Engineer: The target is a DUF6036 domain-containing protein from Nitrososphaerota, possibly a single domain of it: MNSLVNEALQITKELGDVIFIGALATYMHTKNARDSRDIDFVVENSISDEELISKNYHKSTTGKQPWFTPRGFKIDIYTRGIPGVSFDKIIENSKKFAIKNKKEIRVLGLESLIIAKHKAARDQDIEDLKNIAMHRLNQIDWNVVQEITNDEFMTKQIKTDIKFLSK

The starting binder is a nanobody: QVQLQESGGGVVGPGGSLRLACAFSGRPVSEYSVAWFRQTPGEERDFVAAITKLFDAPSYGDFVEGRFTITRDNAKNTVNLQMNFLKPEDTADYYCAARKISPDEPTKTYWGQGTQVTVSS

Folding the sequences together gives this model.
């Protein structure tokens, strides 16, 4: 996980103030996450292929996602939101973590992370949800979850599952 | 397209029991998170109980106080609400609601037509 955090610092330097999600965001909140070499992040405006290439990022031979950083990390770039969480809510809920030498990275907020993973519900998302439930149950602000979902039904389903996973 | 139909409502005395069923047609109940709500005329809907798709984890509104049990029956394609120790305050129309959880963007909630529960004093 140290290499992922170091790479996130490099991505921030190269591409600006992006918002990291996925395994990295889970690690930053819990300090206990699954191994990953993938770094996913959200940007407000799409980054052109020309800009990525000018920064020595490269694609697979198919010419589509995934992109790779100059150091060989696989990345997925999301523009203007992720499933289940609007970009405005991503910004409002995001968290900055201090790393070293006055440098910081910005990650998806805990509540946004839970919502996105609950909606996706892949095996790796369920593993990440278990990690969050076991280590951060009492730090989840359910009013913030409700503000993001704007859906009392969905908020209760997520809360019920998180409490279940914490046992 | 999934359709929901509630049944099992009726009139009972205080302390009585009823078993509500939410029957699914068109799609399997296993694809959905399901909740029960209740409503009296002129008031907002109150949350009664829910059962989650991912883990069949139940939850209940505070007023339930351990008196109700929600269960999923995949074989009968239903979600059931066992209601025990009924009080006059439990008198309401009871509705089931379902939401499909998937990676797509399905925001739609499917509602049944409701079933009346009357607890006469």

Numbering runs sequentially along each chain, with no antibody scheme. How does the binder sit?

Analyst: The structures and binding effects here are all computed predictions, not experimental results. The binder's CDR2 loop lies against a target helix. Its Thr52 hydrogen-bonds to target Asp161 and its Ser59 to target Thr160. Its Phe55 rests against target Asp161, Phe164 and Leu165, its Ala57 against target Phe164, and its Leu54 against Ala121 in a target loop.

Binder Ala35, Phe37, Ala97 and Arg99 gather around target Phe153, and Arg99 also forms a salt bridge with target Asp151. Binder Ser33 hydrogen-bonds to target Gln157, while framework Phe47 meets target Lys156.

Engineer: Tell me whether Asp56Ser with Pro58Thr affects binding.

Analyst: It seems to: predicted binding improves greatly, and this design becomes the baseline. Binder position 56 has no stable target contact in either form, and position 58 only grazes target Thr160, though binder Ala57 now settles against that threonine. Removing a charge and a rigid proline may let CDR2 sit better, but neither mutation can be credited alone.

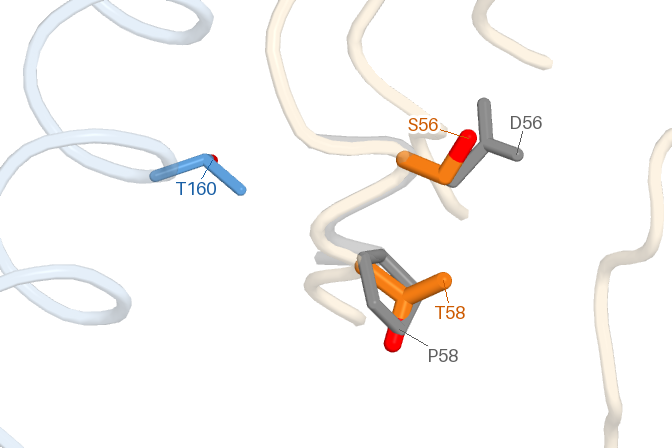
Asp56Ser and Pro58Thr with target Thr160, showing old side chains in gray, new ones in orange and target residues in blue. The close-ups each come from a single predicted structure, whose polar contacts are dashed; the text counts only contacts that most of the models share.

Engineer: Does Phe55Ile with Ser102Glu improve binding?

Analyst: No, predicted binding is far worse. Binder Ile55 keeps the helix contacts but loses target Ile126, which Phe55 reaches in the baseline. In CDR3, Ser102's backbone hydrogen bond to target Lys119 gives way to a glancing contact from Glu102. Either loss could matter.

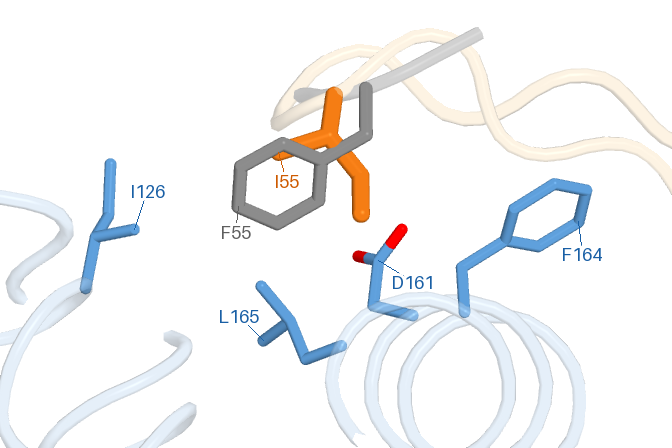
Phe55Ile with target Ile126, Asp161, Phe164 and Leu165.

Engineer: Up, down or flat: what does Phe55Ile do alone?

Analyst: Sharply down in the prediction, so it needs no help from Ser102Glu to do harm. Position 55 again loses target Ile126, and binder Leu54 trades target His118 for Ile126 and Asp161. A short, branched side chain probably cannot span this largely hydrophobic patch as the ring does.

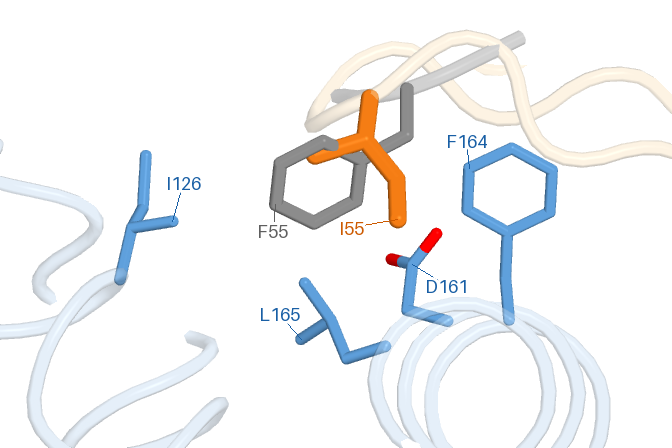
Phe55Ile with target Ile126, Asp161, Phe164 and Leu165.

Engineer: Do Thr52Asp and Leu54Val together affect binding?

Analyst: They seem to: predicted binding weakens greatly, and the binder cannot be placed reliably. In the baseline, its Thr52 hydrogen-bonds to target Asp161 and its Leu54 touches target His118 and Ala121. Aspartate would put like charges together and valine would shorten the reach, though their effects aren't separated.

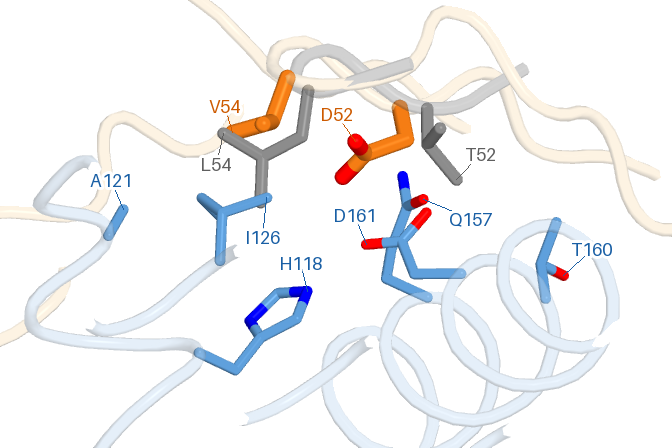
Thr52Asp and Leu54Val with target His118, Ala121, Ile126, Gln157, Thr160 and Asp161.

Engineer: Does Ala57Trp improve binding?

Analyst: No, it is expected to bind far worse. Binder Ala57 tucks its methyl group against target Thr160 and Phe164. Tryptophan probably has no room so close to the helix, but there is no dependable pose to confirm that.

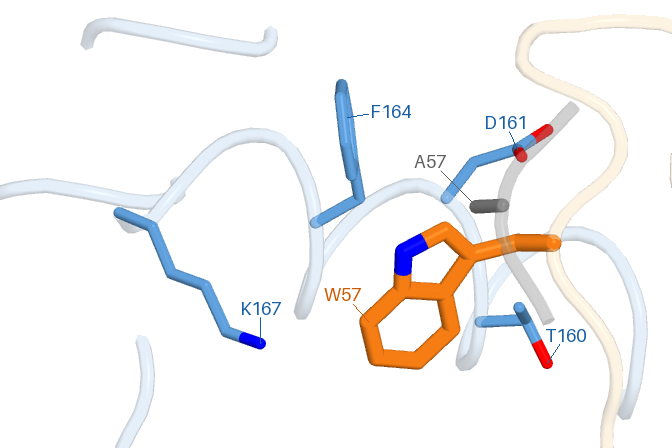
Ala57Trp with target Thr160, Asp161, Phe164 and Lys167.

Engineer: Up, down or flat for Thr52Asp with Ser102Ala?

Analyst: Far down in the model, with the binding position uncertain. Binder Ser102's hydrogen bond to target Lys119 involves backbone, so alanine might preserve it. Repulsion between binder Asp52 and target Asp161 would explain both designs carrying Thr52Asp, although neither isolates it.

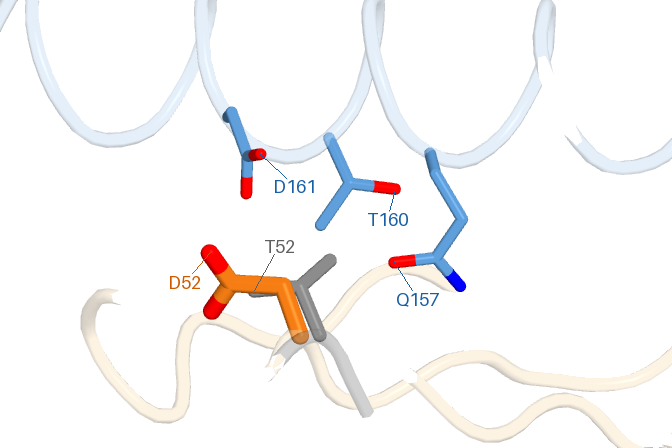
Thr52Asp with target Gln157, Thr160 and Asp161.

Engineer: Tell me whether Val34Met with Phe55Leu changes binding.

Analyst: It appears to: predicted binding weakens. In CDR1, position 34 merely swaps a faint contact with target Phe153 for one with Gln157. Binder Leu55, like isoleucine, misses target Ile126, and binder Leu54 again shifts from target His118 to Ile126. That suggests hydrophobicity cannot replace the ring's shape, though Met34 may contribute.

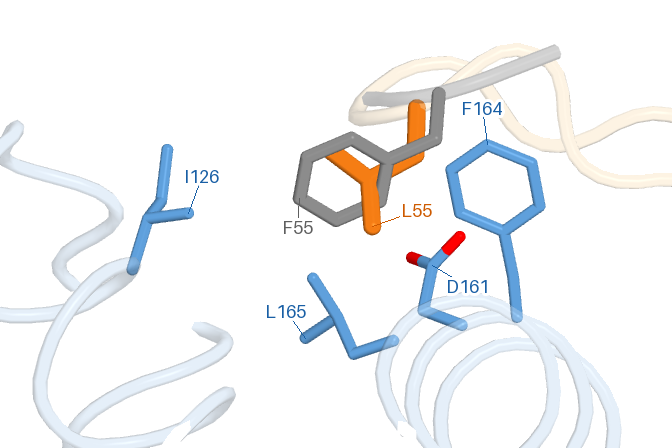
Phe55Leu with target Ile126, Asp161, Phe164 and Leu165.

Engineer: Does Ala57Leu improve binding?

Analyst: No, computed binding is much worse, and no trustworthy pose emerges. Leucine is smaller than tryptophan yet also fares badly, so the space binder Ala57 occupies against target Thr160 and Phe164 looks tight.

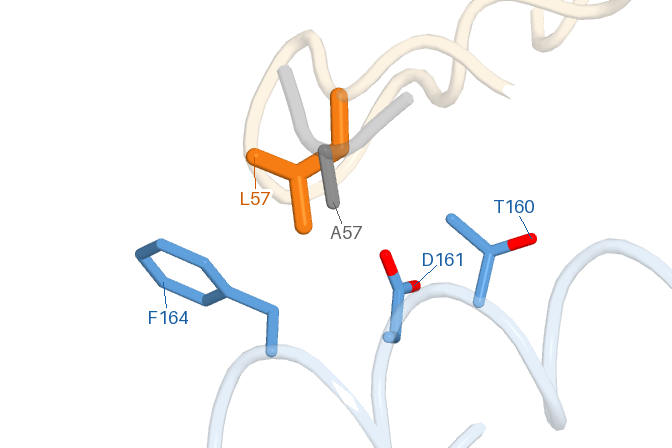
Ala57Leu with target Thr160, Asp161 and Phe164.

Engineer: Up, down or flat for Ala97Tyr with Ile101Val?

Analyst: Up, by prediction, and both CDR3 mutations join the baseline. Tyr97 contacts target Phe153 as alanine does, but offers a broad aromatic surface. Val101 only brushes target Lys119, where isoleucine packs against it. Binder Phe37 also loses target Phe153, and binder Ser59 its hydrogen bond to target Thr160. Ring-against-ring packing may outweigh those losses, but the credit belongs to the pair.

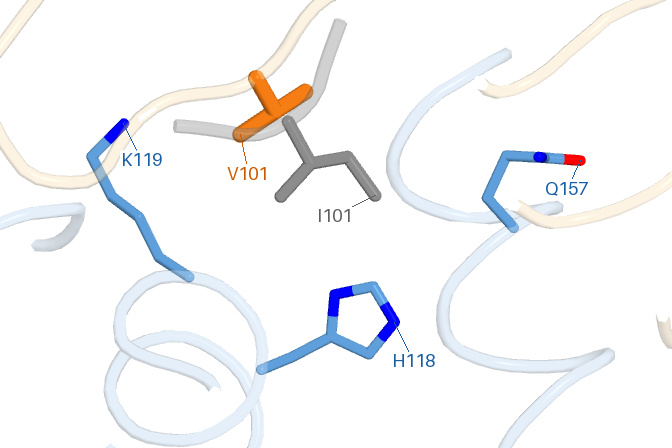
Ile101Val with target His118, Lys119 and Gln157.

Engineer: Do Ser33Ile and Arg99Phe together affect binding?

Analyst: They seem to: modelled binding weakens greatly. Binder Ile33 lies against target Phe153 and Gln157, binder Phe99 against target Phe153 and Met154, and packing increases elsewhere too. However, the hydrogen bond to target Gln157 and the salt bridge to target Asp151 are gone. The extra hydrophobic contact apparently doesn't compensate for taking away those polar partners.

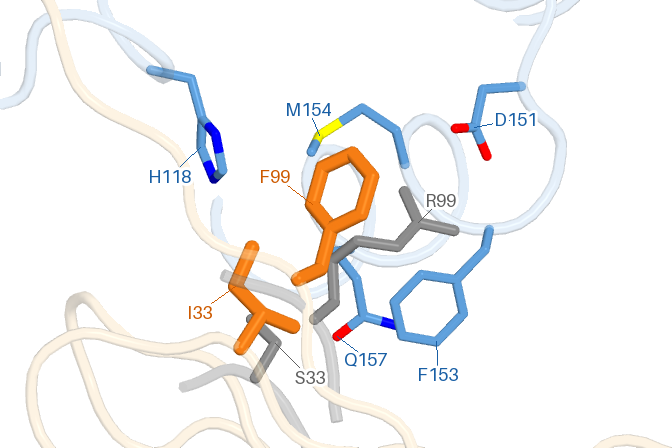
Ser33Ile and Arg99Phe with target His118, Asp151, Phe153, Met154 and Gln157.

Engineer: Does Leu54Trp with Ala57Pro improve binding?

Analyst: No, the prediction is far worse, with no reliable placement. Tryptophan may crowd target His118 and Ala121, where binder Leu54 fits, and proline may distort CDR2 beside target Thr160 and Phe164. Either could be responsible.

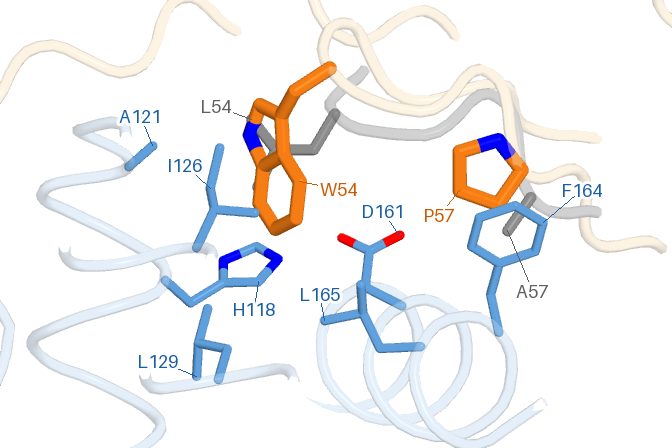
Leu54Trp and Ala57Pro with target residues including His118, Ala121, Ile126 and Phe164.

Engineer: Up, down or flat for Tyr97Ile with Arg99His?

Analyst: About flat in the model, so the baseline stays. Both new residues keep contact with target Phe153. His99 gives up the salt bridge to target Asp151, but touches target Met154 and hydrogen-bonds to target Gln157. Elsewhere, binder Arg45 gains a salt bridge to target Glu152, and hydrogen bonds form to target Thr160 and Lys119. Gains and losses plausibly cancel.

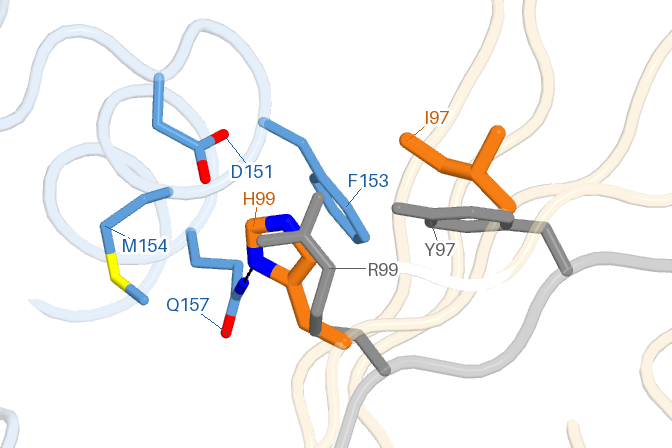
Tyr97Ile and Arg99His with target Asp151, Phe153, Met154 and Gln157.

Engineer: Tell me whether Phe55Asn with Ser59Thr affects binding.

Analyst: It seems to: expected binding drops steeply, and the pose is unresolved. Small, polar asparagine is probably a poor substitute for a ring against target Ile126, Phe164 and Leu165. Binder Thr59 would add a methyl group near target Thr160, but its separate effect is unknown.

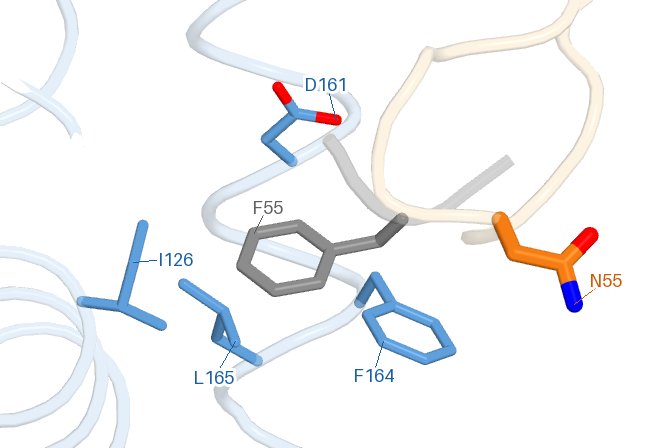
Phe55Asn with target Ile126, Asp161, Phe164 and Leu165.

Engineer: Does Leu54His improve binding?

Analyst: No, it makes predicted binding far worse. Binder His54 keeps leucine's contact with target Ala121 but loses target His118. A flat, more polar ring seems to suit this spot less well than leucine's flexible hydrocarbon.

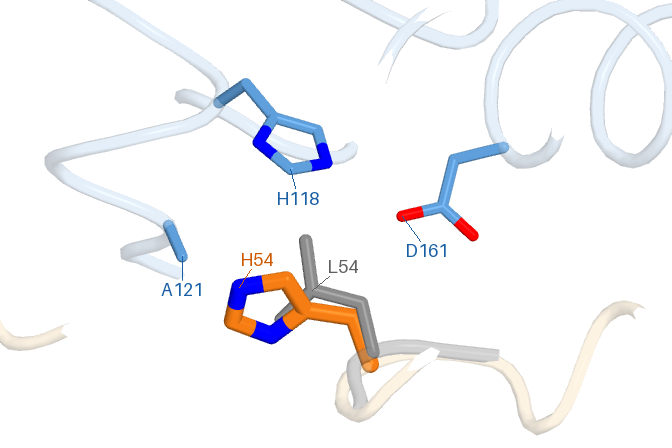
Leu54His with target His118, Ala121 and Asp161.

Engineer: Up, down or flat for Thr58Ile?

Analyst: Down, as modelled. Either side chain only skims target Thr160. Binder Thr52 loses its packing against target Gln157, while binder Phe37, Arg99 and Val101 gain contacts. These mixed changes don't readily explain the decline.

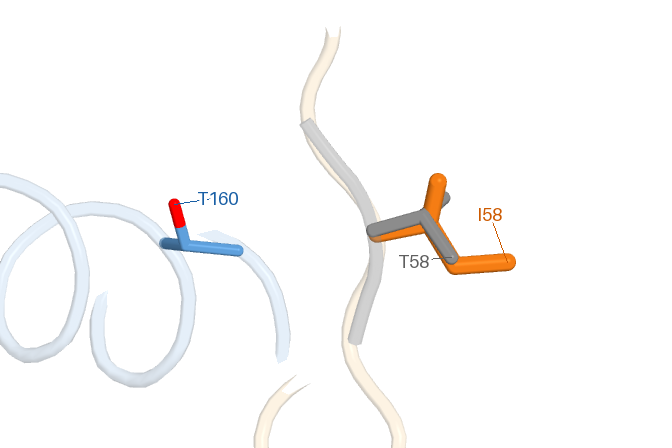
Thr58Ile with target Thr160.

Engineer: Do Ser59Glu and Tyr97Gln together change binding?

Analyst: They appear to: predicted binding is much weaker. Where binder Ser59 simply touches target Thr160, Glu59 hydrogen-bonds to it and meets target Lys156. But binder Gln97 hardly reaches target Phe153, and binder Leu54 and Pro103 lose target His118 and Ala120, respectively. Losing tyrosine's cover on Phe153 is a plausible cause, though it isn't isolated.

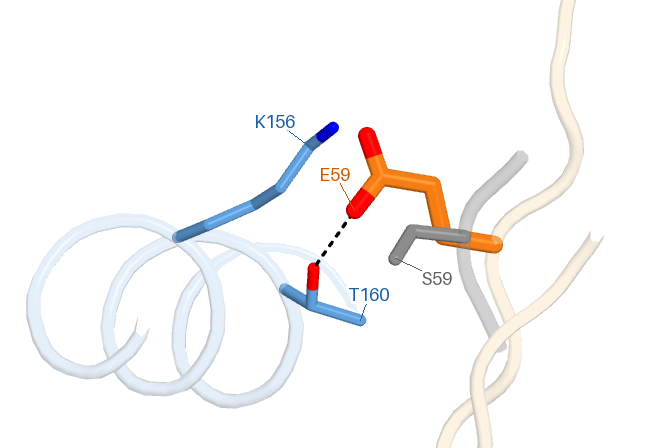
Ser59Glu with target Lys156 and Thr160.

Engineer: Does Thr58Phe improve binding?

Analyst: No, computed binding is worse. The ring makes no more than threonine's marginal contact with target Thr160, and binder Thr52 again loses target Gln157. Since isoleucine does the same, larger hydrophobic residues here may subtly alter how CDR2 sits.

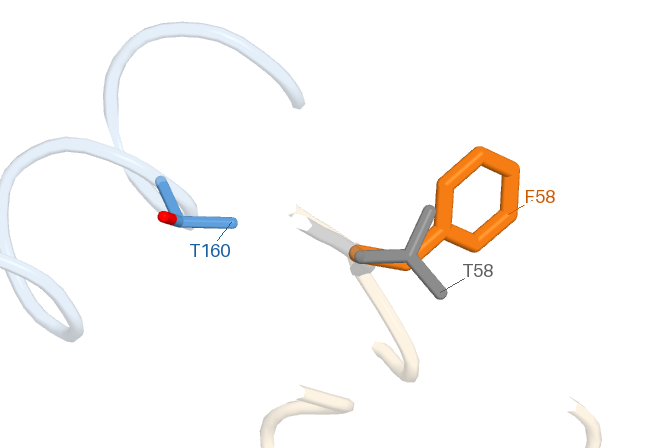
Thr58Phe with target Thr160.

Engineer: Up, down or flat for Arg99Gln?

Analyst: Up in the prediction, making this the new baseline. Binder Gln99 replaces the salt bridge to target Asp151 with a hydrogen bond and stays against target Phe153. Binder Ser33 trades its hydrogen bond to target Gln157 for contact with Phe153, while binder Val101 and Thr107 pick up target Lys119 and Met154, respectively. A shorter polar side chain may satisfy the aspartate while letting its neighbors pack closer.

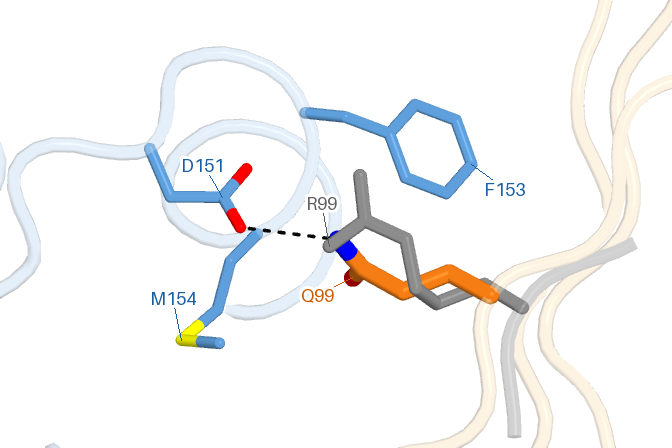
Arg99Gln with target Asp151, Phe153 and Met154.

Engineer: Which design is best overall?

Analyst: The one carrying Asp56Ser, Pro58Thr, Ala97Tyr, Arg99Gln and Ile101Val. It has a confidently modelled interface and is predicted to bind far better than the start: QVQLQESGGGVVGPGGSLRLACAFSGRPVSEYSVAWFRQTPGEERDFVAAITKLFSATSYGDFVEGRFTITRDNAKNTVNLQMNFLKPEDTADYYCYAQKVSPDEPTKTYWGQGTQVTVSS

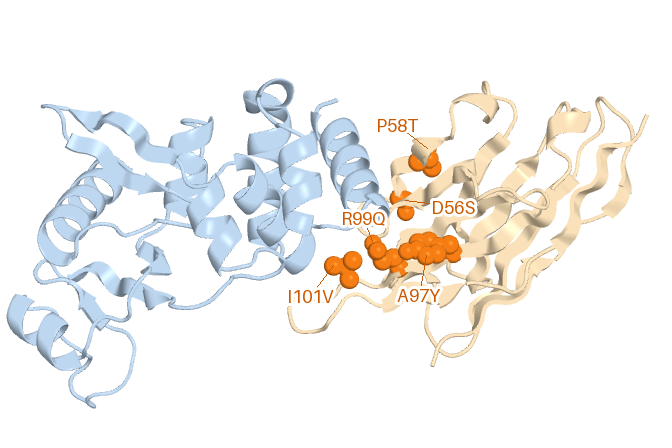
The whole final complex, with the target in pale blue, the binder in pale orange and side chains that differ from the start as orange spheres.

Engineer: What does this target want from a binder?

Analyst: The predictions favor a close fit at two patches along the target's helical face. At one, CDR2 does best with aromatic Phe55 spanning target Ile126, Phe164 and Leu165, aliphatic Leu54 against target His118 and Ala121, tiny Ala57 beside the helix, and neutral Thr52 hydrogen-bonding to target Asp161. Small, polar Ser56 and Thr58 are favored as a pair in that loop, despite making little contact.

At the other, they favor covering target Phe153 with a substantial hydrophobic surface at binder position 97, such as tyrosine's ring, and keeping a polar partner for target Asp151 or Gln157 at binder position 99. Glutamine does better there than arginine, so a positive charge appears unnecessary.

They argue against bulk at binder position 57, losing the ring at 55, histidine at 54 and large hydrophobic residues at 58. On the less certain evidence of paired mutations, they also disfavor a negative charge at 52, glutamine at 97, and trading the polar groups at 33 and 99 for hydrophobic packing alone.